Side-chain swaps in an antibody against a Pseudomonas BON domain protein

The target is a BON domain-containing protein from the Pseudomonas syringae group: MGLDNLLVIRSKVDIQDIKRLIEEALARSSELDPTRIRICADGDQVKLEGTVHRWRERKAVEHIAWAVPGVKHVENHLLIT

The starting antibody Fv, which serves as the first template: VH: QVQLVQSGGGVVQPGRSLKLSCLASGYSIEDYHMNWVKQRPGRGLEWIGRIMKHSGETHYNQDFKDRFTISRDKSKNTLYLQMNSLRPEDTAVYYCARLVLNNLADWGQGTLVTVSS VL: DIQMTQSPSTLSASVGDRVTITCKASENIDQFLSWYQQKPGKAPKLLIYGADSLQTGVPSRFSGSGSGTDFTLTISSLQPDDFATYYCGQEDSTSGTFGQGTKVEVK

Folding the sequences together gives this model.
């Protein structure tokens, strides 16, 4: 709980840097190699763009995004190639 | 919070070997793709190779494939570059770097290797 | 293999100038291009990723644009701290590539 008061006006927003949290979670995932994935975040709204190779990967990326605290909406625009 | 601290450089004669180390803190070394990058004095950045997260599979720039080997030790949270049959053109600063998605977000401070007669 | 061609190789500029550096990929890489800054004796530092996203702590005078094969790094008003060498780079699943670099130096 100490982290949620580190900053002045924007303290809660930094803890809820949803884009960065999703990026790091994807990067360390054992199921994905996400070199062609882009995360677009506007507050608690997330858009997933780019490509994956398999349907299972598309689902895994979306699951990771939903698991990040503060995410309220996910638009999955990932293409399978 | 993420930090990469490099060691193991120095002056060596041609034909000898040297092993560089890159100690990671703030994350587990096996959770991210890890890279080595070469930079000769006054020259640009040249990618050497990568060890893949989790699997530990390695991939190399063809110019280095025969003489350089990337490895890691999970228990020491350390990345390694084994350099064999060193040549004067291997004189360079060597960087380790962590890949996050599609960018090299975190870099070590660099290690100078000098290969001279 | 993807090749990155960066231009110009050297650029002379004064404080306050608008600086533009270009990077061309040999094949489509969508938005997956990064820009790095390097000062003498220091490690490279990530400035921009995903073509146009600023890394945390990077001043807003830096911006990136482009997609596909053609990309641009812009410094809207050059500051003394910005004299450095700039590299574009891209990462495949199993490889990586850098441009040749652009040295921005005092006019």
């Amino acid at each position: 709980m100490g982290l949620d008061n580190l900053l002045v006006i924007r303290s809660k927003v930094d803890i809820q840097d949803i884009k960065r949290l999703i990026e790091e979670a994807l990067a360390r995932s054992s199921e994905l190699d996400p070199t062609r994935i882009r995360i677009c975040a506007d507050g608690d709204q997330v858009k997933l763009e780019g490509t994956v190779h398999r349907w299972r990967e598309r689902k895994a990326v979306e699951h990771i995004a939903w698991a990040v605290p503060g995410v309220k909406h996910v638009e999955n625009h990932l293409l399978i190639t | 919070q993420v930090q990469l601290v490099q060691s193991g450089g120095g002056v060596v004669q041609p034909g000898r070997s040297l092993k560089l180390s890159c100690l990671a803190s703030g994350y587990s070394i096996e959770d991210y793709h890890m890279n080595w990058v070469k930079q000769r004095p006054g020259r640009g950045l040249e990618w050497i190779g990568r060890i893949m997260k989790h699997s530990g599979e390695t991939h190399y720039n063809q110019d280095f494939k025969d003489r350089f080997t990337i490895s890691r030790d999970k228990s020491k949270n350390t990345l390694y570059l084994q350099m064999n049959s060193l040549r004067p053109e291997d004189t360079a600063v060597y960087y380790c770097a962590r890949l996050v998605l599609n960018n090299l977000a975190d870099w070590g401070q660099g290690t100078l290797v000098t290969v001279s007669s | 293999d993807i090749q990155m061609t960066q231009s110009p190789s050297t650029l002379s500029a004064s404080v306050g100038d608008r600086v533009t550096i270009t990077c061309k990929a040999s094949e489509n890489i969508d938005q997956f291009l990064s820009w790095y800054q390097q000062k003498p004796g220091k490690a490279p530092k990530l400035l921009i990723y995903g073509a146009d996203s600023l890394q945390t702590g990077v001043p807003s005078r830096f911006s990136g644009s482009g997609s596909g094969t053609d990309f641009t790094l812009t410094i809207s008003s050059l500051q003394p701290d910005d004299f450095a060498t700039y590299y574009c780079g891209q990462e495949d699943s199993t490889s990586g590539t850098f441009g040749q670099g652009t040295k921005v130096e005092v006019k």

The site runs from a target helix (Lys19 to Arg28) through a loop (Ser29 to Arg36) into a strand (Ile37 and Arg38). Numbering is sequential along each chain, and residues not marked heavy or light belong to the target. All structures and effects on binding here are computed, not measured.

The first step pairs heavy H33R with light F32H. Heavy His33 hydrogen-bonds to Asp33, and light Phe32 lies against Arg36, Ile37 and Arg38. Predicted binding is far weaker. The variant finds no reliable placement, and either swap could be responsible.

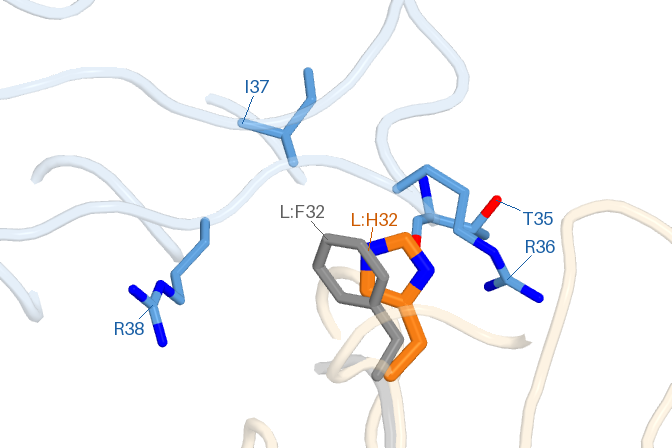
Light F32H on the template's pose near Arg36, Ile37 and Arg38, with the old side chain gray, the new one orange and the target blue. Each close-up shows one of several predicted models, with close polar atoms joined by dashes; a bond that most other predictions lack is treated as absent in the text.

Next comes heavy K53I with light F32A. Heavy Lys53 hydrogen-bonds to the backbone of Leu26, Ala27, Ser29 and Leu32. The pair is expected to hurt badly, and the pose becomes uncertain. Isoleucine cannot donate those bonds and alanine lacks the ring's surface, so both may contribute.

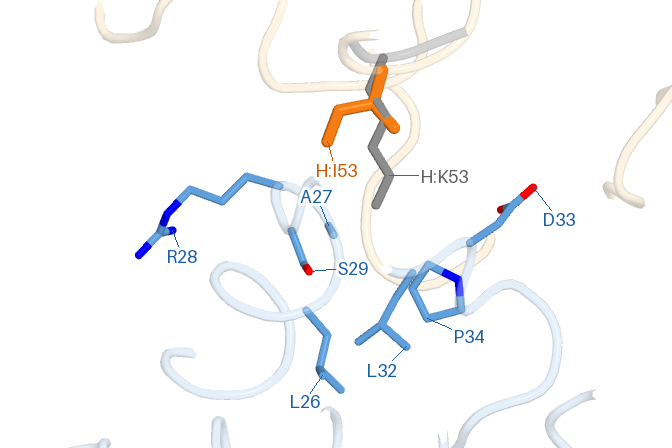
Heavy K53I on the template's pose near Leu26, Ala27, Ser29 and Leu32.

Heavy K53W/V100K replaces the same lysine, along with a valine touching Glu24. This comes out far behind in the prediction, with no dependable pose. Lysine's amine suits the exposed carbonyls at a helix end, which a bulky indole probably cannot serve, though V100K may also matter.

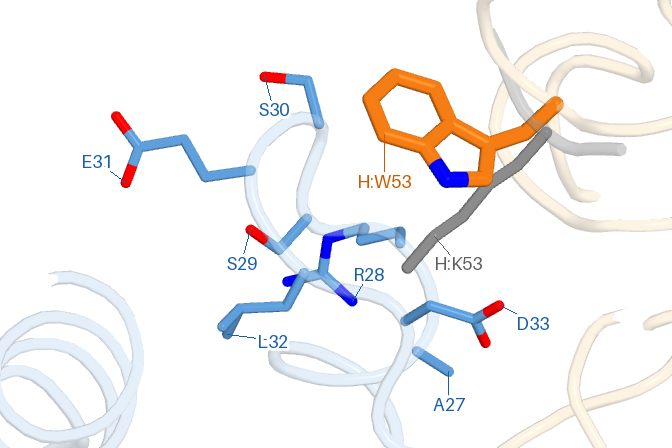
Heavy K53W on the template's pose near Ala27, Ser29 and Leu32.

Light F32W alone enlarges the ring beside Arg36, Ile37 and Arg38. It is expected to be a much weaker binder. No clear pose emerges, and the likeliest reading is that tryptophan is too large here.

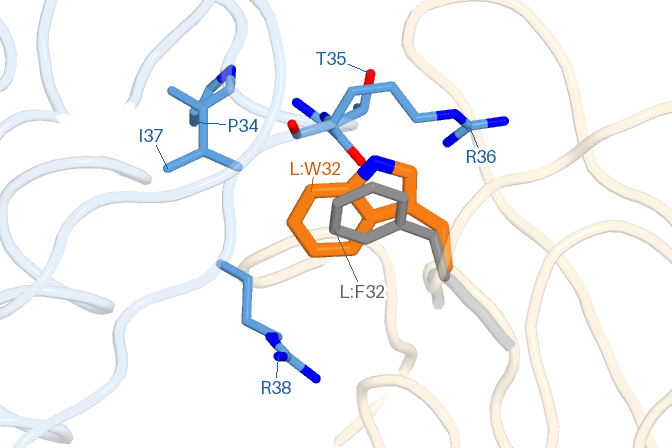
Light F32W on the template's pose near Arg36, Ile37 and Arg38.

Heavy L99Y with light S93I changes a leucine that grazes Thr35 and a serine hydrogen-bonded to Asp33. Predicted binding is much weaker, and the placement is unreliable. Crowding of the target loop by either larger side chain is a possible cause.

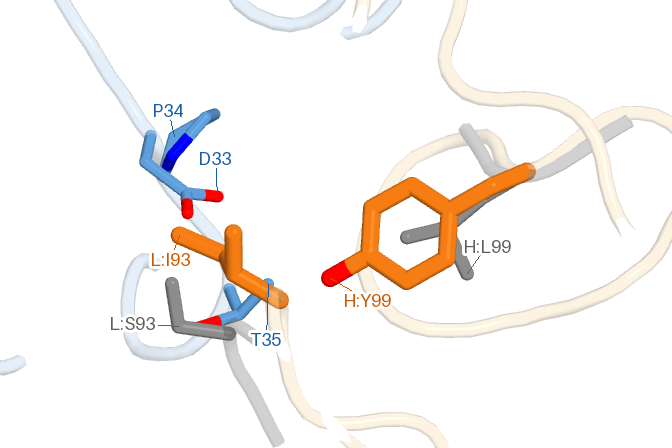
Light S93I and heavy L99Y on the template's pose near Asp33, Pro34 and Thr35.

Heavy K53R with light G50L alters the backbone-binding lysine and a glycine just within reach of Arg38. The prediction puts this far behind, without a settled pose. Arginine keeps the charge but has a broader tip that may not fit, or the leucine may be at fault.

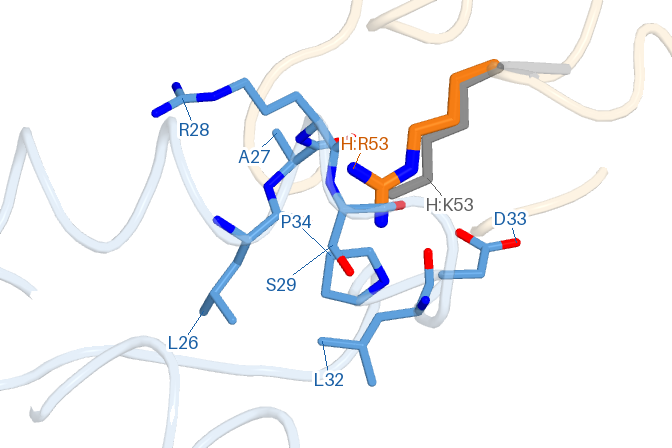
Heavy K53R on the template's pose near Leu26, Ala27, Ser29 and Leu32.

Heavy D31W with light G50P replaces an aspartate resting against Arg28 and that same glycine. The pair is expected to help, and becomes the template. Heavy Trp31 lies against Arg28 and light Pro50 against Arg38, while heavy Lys53 gives up its bond to Leu26. An indole suits arginine's flat, charged group, and proline adds compact surface and rigidity, so either could explain the gain.

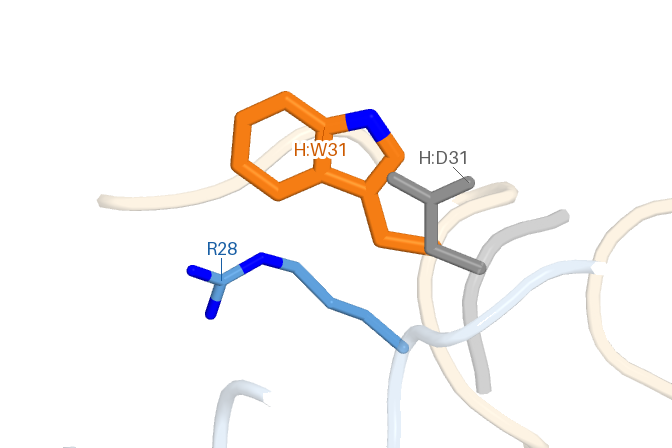
Heavy D31W beside Arg28.

Heavy L101K replaces a leucine now touching Glu23, Leu26 and Pro34. It is expected to hurt severely, and leaves the pose unresolved. Despite the nearby glutamate, this spot is largely nonpolar and probably accommodates a charge poorly.

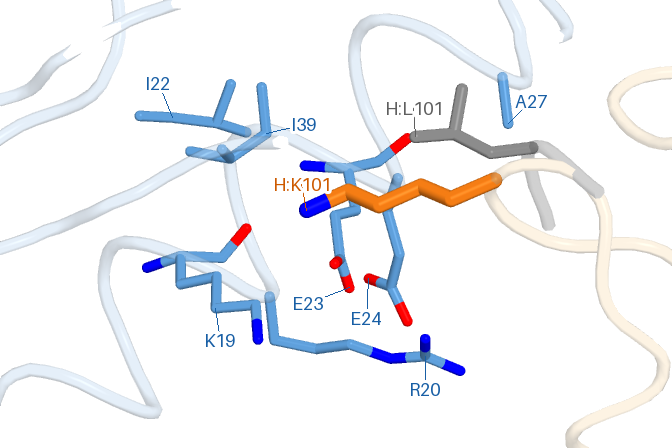
Heavy L101K on the template's pose near Ile22, Glu23 and Ala27.

Heavy H54Q with light S93K changes the serine at Asp33 and a histidine that touches Ser30 and bonds to the Arg28 backbone. Predicted binding is about level, so the template stays. Light Lys93 forms a salt bridge with Asp33, but heavy Gln54 makes no lasting contact and heavy His33 loses its bond to Asp33. Gains and losses may cancel.

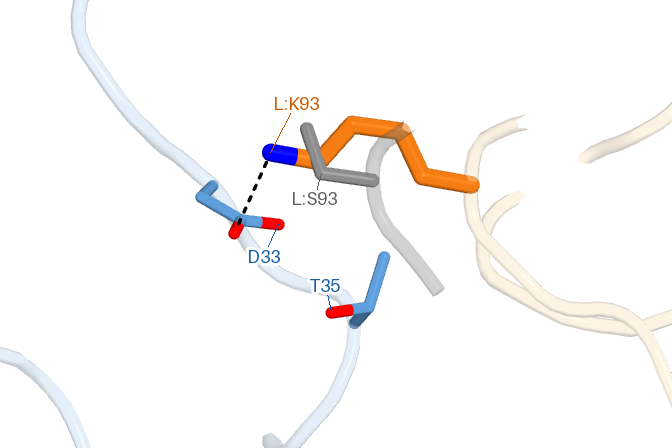
Light S93K near Asp33 and Thr35.

Heavy H54Q/N102L repeats the histidine swap and replaces an asparagine bonded to the Thr35 backbone. The prediction shows little change, and neither swap is kept. Heavy Leu102 only brushes Pro34, Thr35 and Arg36, and heavy Gln54 again sits idle, suggesting that both original hydrogen bonds are dispensable.

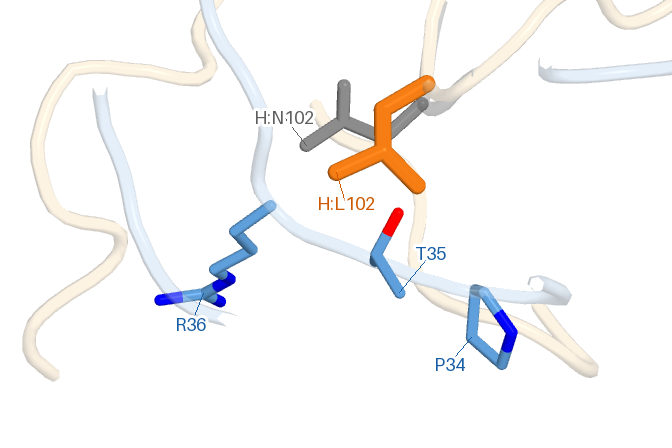
Heavy N102L near Pro34, Thr35 and Arg36.

Heavy M52K/N102T changes that asparagine and a methionine at the fringe of Asp33. This is expected to be a stronger binder, and both swaps enter the template. Heavy Lys52 forms a salt bridge with Asp33, which light Ser93 releases, and heavy Thr102 touches Thr35 without the backbone bond. The charge pair is a plausible source of the gain, though neither swap is tested alone.

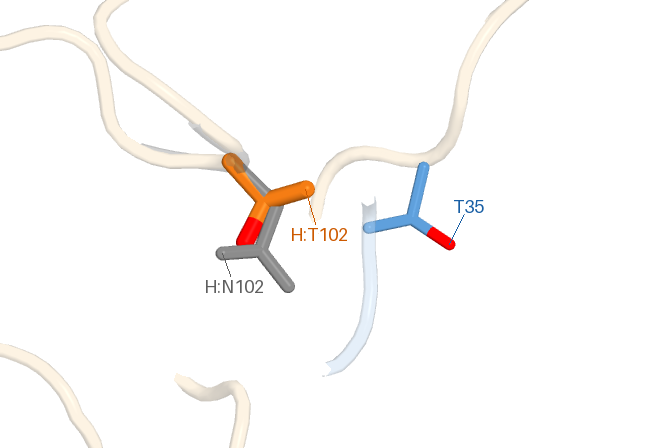
Heavy N102T beside Thr35.

Light F32L/T56Y replaces the ring along Arg36 to Arg38 and a threonine with no regular target contact. It comes out behind in the prediction. Light Leu32 retains only Arg36, and light Tyr56 scarcely reaches Asp17. Lost contact with the strand may contribute, but the tyrosine cannot be excluded.

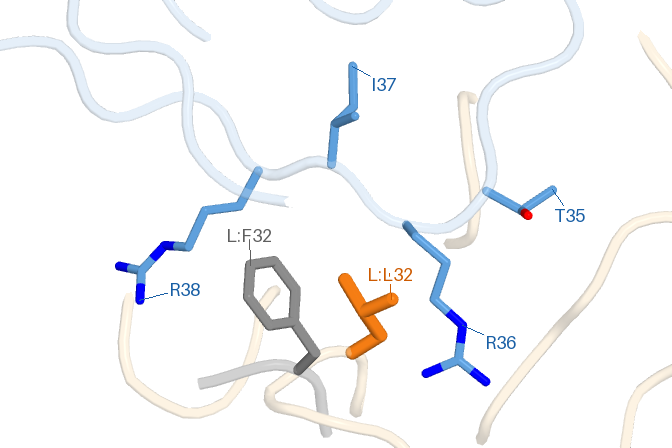
Light F32L near Arg36, Ile37 and Arg38.

Heavy L101R replaces the leucine, which in this template meets Glu23, Leu26 and Ala27. Predicted binding is far weaker. The arginine forms a salt bridge with Glu23 and bonds to the Ile37 backbone, but it leaves Leu26 and Ala27, the pose shifts, and heavy Tyr32 loses its bonds to Glu24 and Arg28. As with lysine, a charge seems a poor substitute for a nonpolar fit.

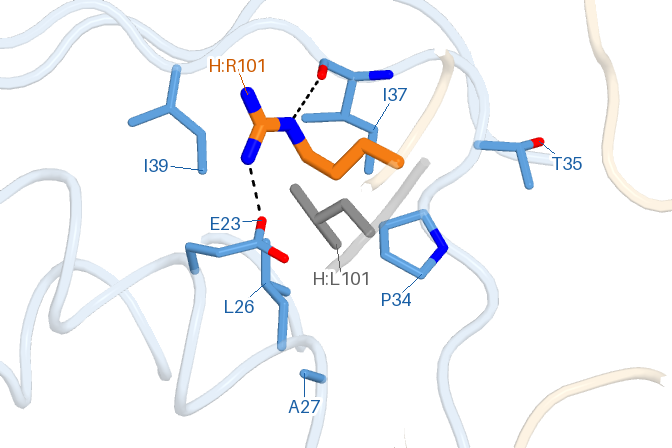
Heavy L101R near Glu23, Leu26, Ala27 and Ile37.

Heavy R98K with light F32I changes the phenylalanine and an arginine that pairs with Glu24 but lies near the like-charged Arg20. The variant is expected to bind about as well as the template, which stays. Heavy Lys98 keeps the salt bridge without the close approach to Arg20, while light Ile32 touches only Arg36. Reduced repulsion might offset lost surface, or isoleucine may simply be tolerated.

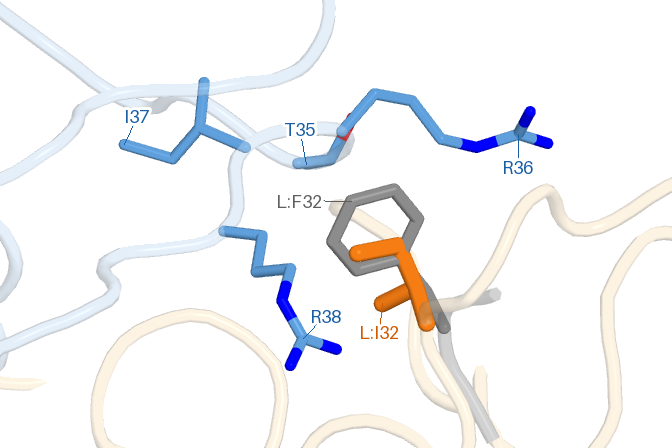
Light F32I near Arg36, Ile37 and Arg38.

Light P50G/D52N changes a proline resting on Arg38 and an aspartate salt-bridged to it. This is expected to hurt greatly. The glycine loses contact, the asparagine hardly reaches Arg38, and light Phe32 also lets go of it. Renewed contact of light Tyr49 with Lys19 and Glu23 apparently cannot make up for releasing this arginine.

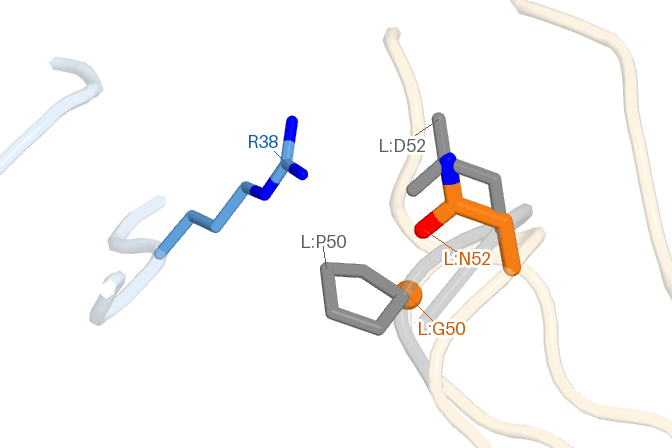
Light P50G/D52N beside Arg38.

Heavy N103K replaces an asparagine with no persistent target contact. It comes out ahead in the prediction and is kept. The lysine forms a salt bridge with Glu23, and heavy Arg98 no longer sits close to Arg20, although heavy Tyr32 loses its bond to the Glu24 backbone. It probably helps because it reaches the glutamate while heavy Leu101 stays in place.

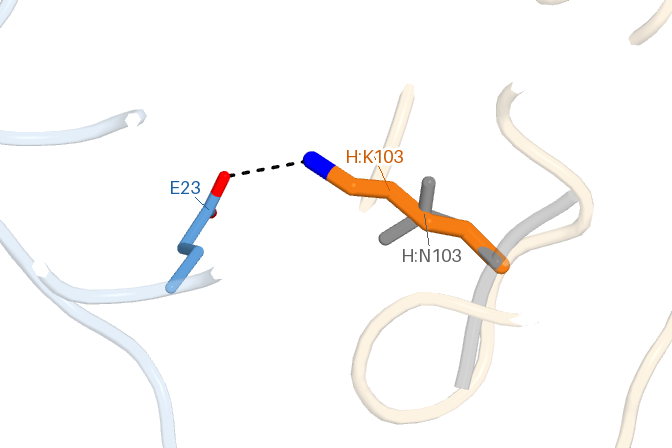
Heavy N103K beside Glu23.

The best design carries heavy D31W/M52K/N102T/N103K and light G50P. Its interface is modelled with confidence, and its predicted binding is far stronger than that of the starting antibody.

Its sequence: VH: QVQLVQSGGGVVQPGRSLKLSCLASGYSIEWYHMNWVKQRPGRGLEWIGRIKKHSGETHYNQDFKDRFTISRDKSKNTLYLQMNSLRPEDTAVYYCARLVLTKLADWGQGTLVTVSS VL: DIQMTQSPSTLSASVGDRVTITCKASENIDQFLSWYQQKPGKAPKLLIYPADSLQTGVPSRFSGSGSGTDFTLTISSLQPDDFATYYCGQEDSTSGTFGQGTKVEVK

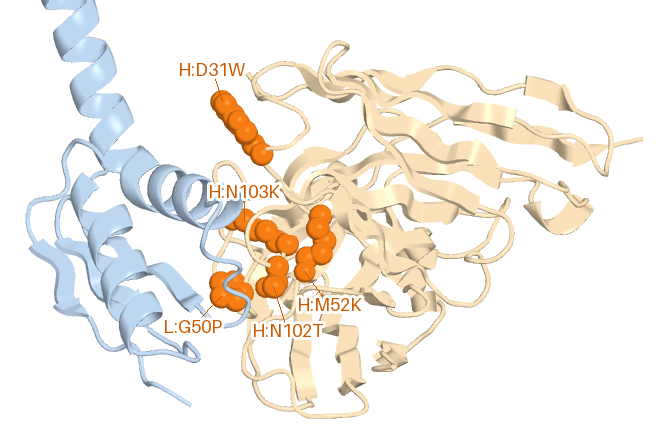
The final complex, with the target pale blue, the antibody pale orange and the changed side chains as orange spheres.

The predictions favor a binder with a nonpolar side chain at heavy 101, against Leu26 and Ala27, and positive charges that reach the target's acids: heavy Lys103 for Glu23, arginine or lysine at heavy 98 for Glu24, and heavy Lys52 for Asp33. They also favor keeping heavy Lys53 at the backbone where the helix ends, although its replacements are only tested alongside other swaps.

The target's arginines appear to prefer rings and acids. Heavy Trp31 and Tyr32 meet Arg28, while light Phe32, Pro50, Asp30 and Asp52 cover Arg36 and Arg38. Heavy 54 and 102 look more forgiving. The changes to avoid, by these predictions, are a positive charge at heavy 101, tryptophan at light 32, and removing the proline and acid around Arg38 together. A new salt bridge is most promising when it leaves the existing nonpolar fit intact.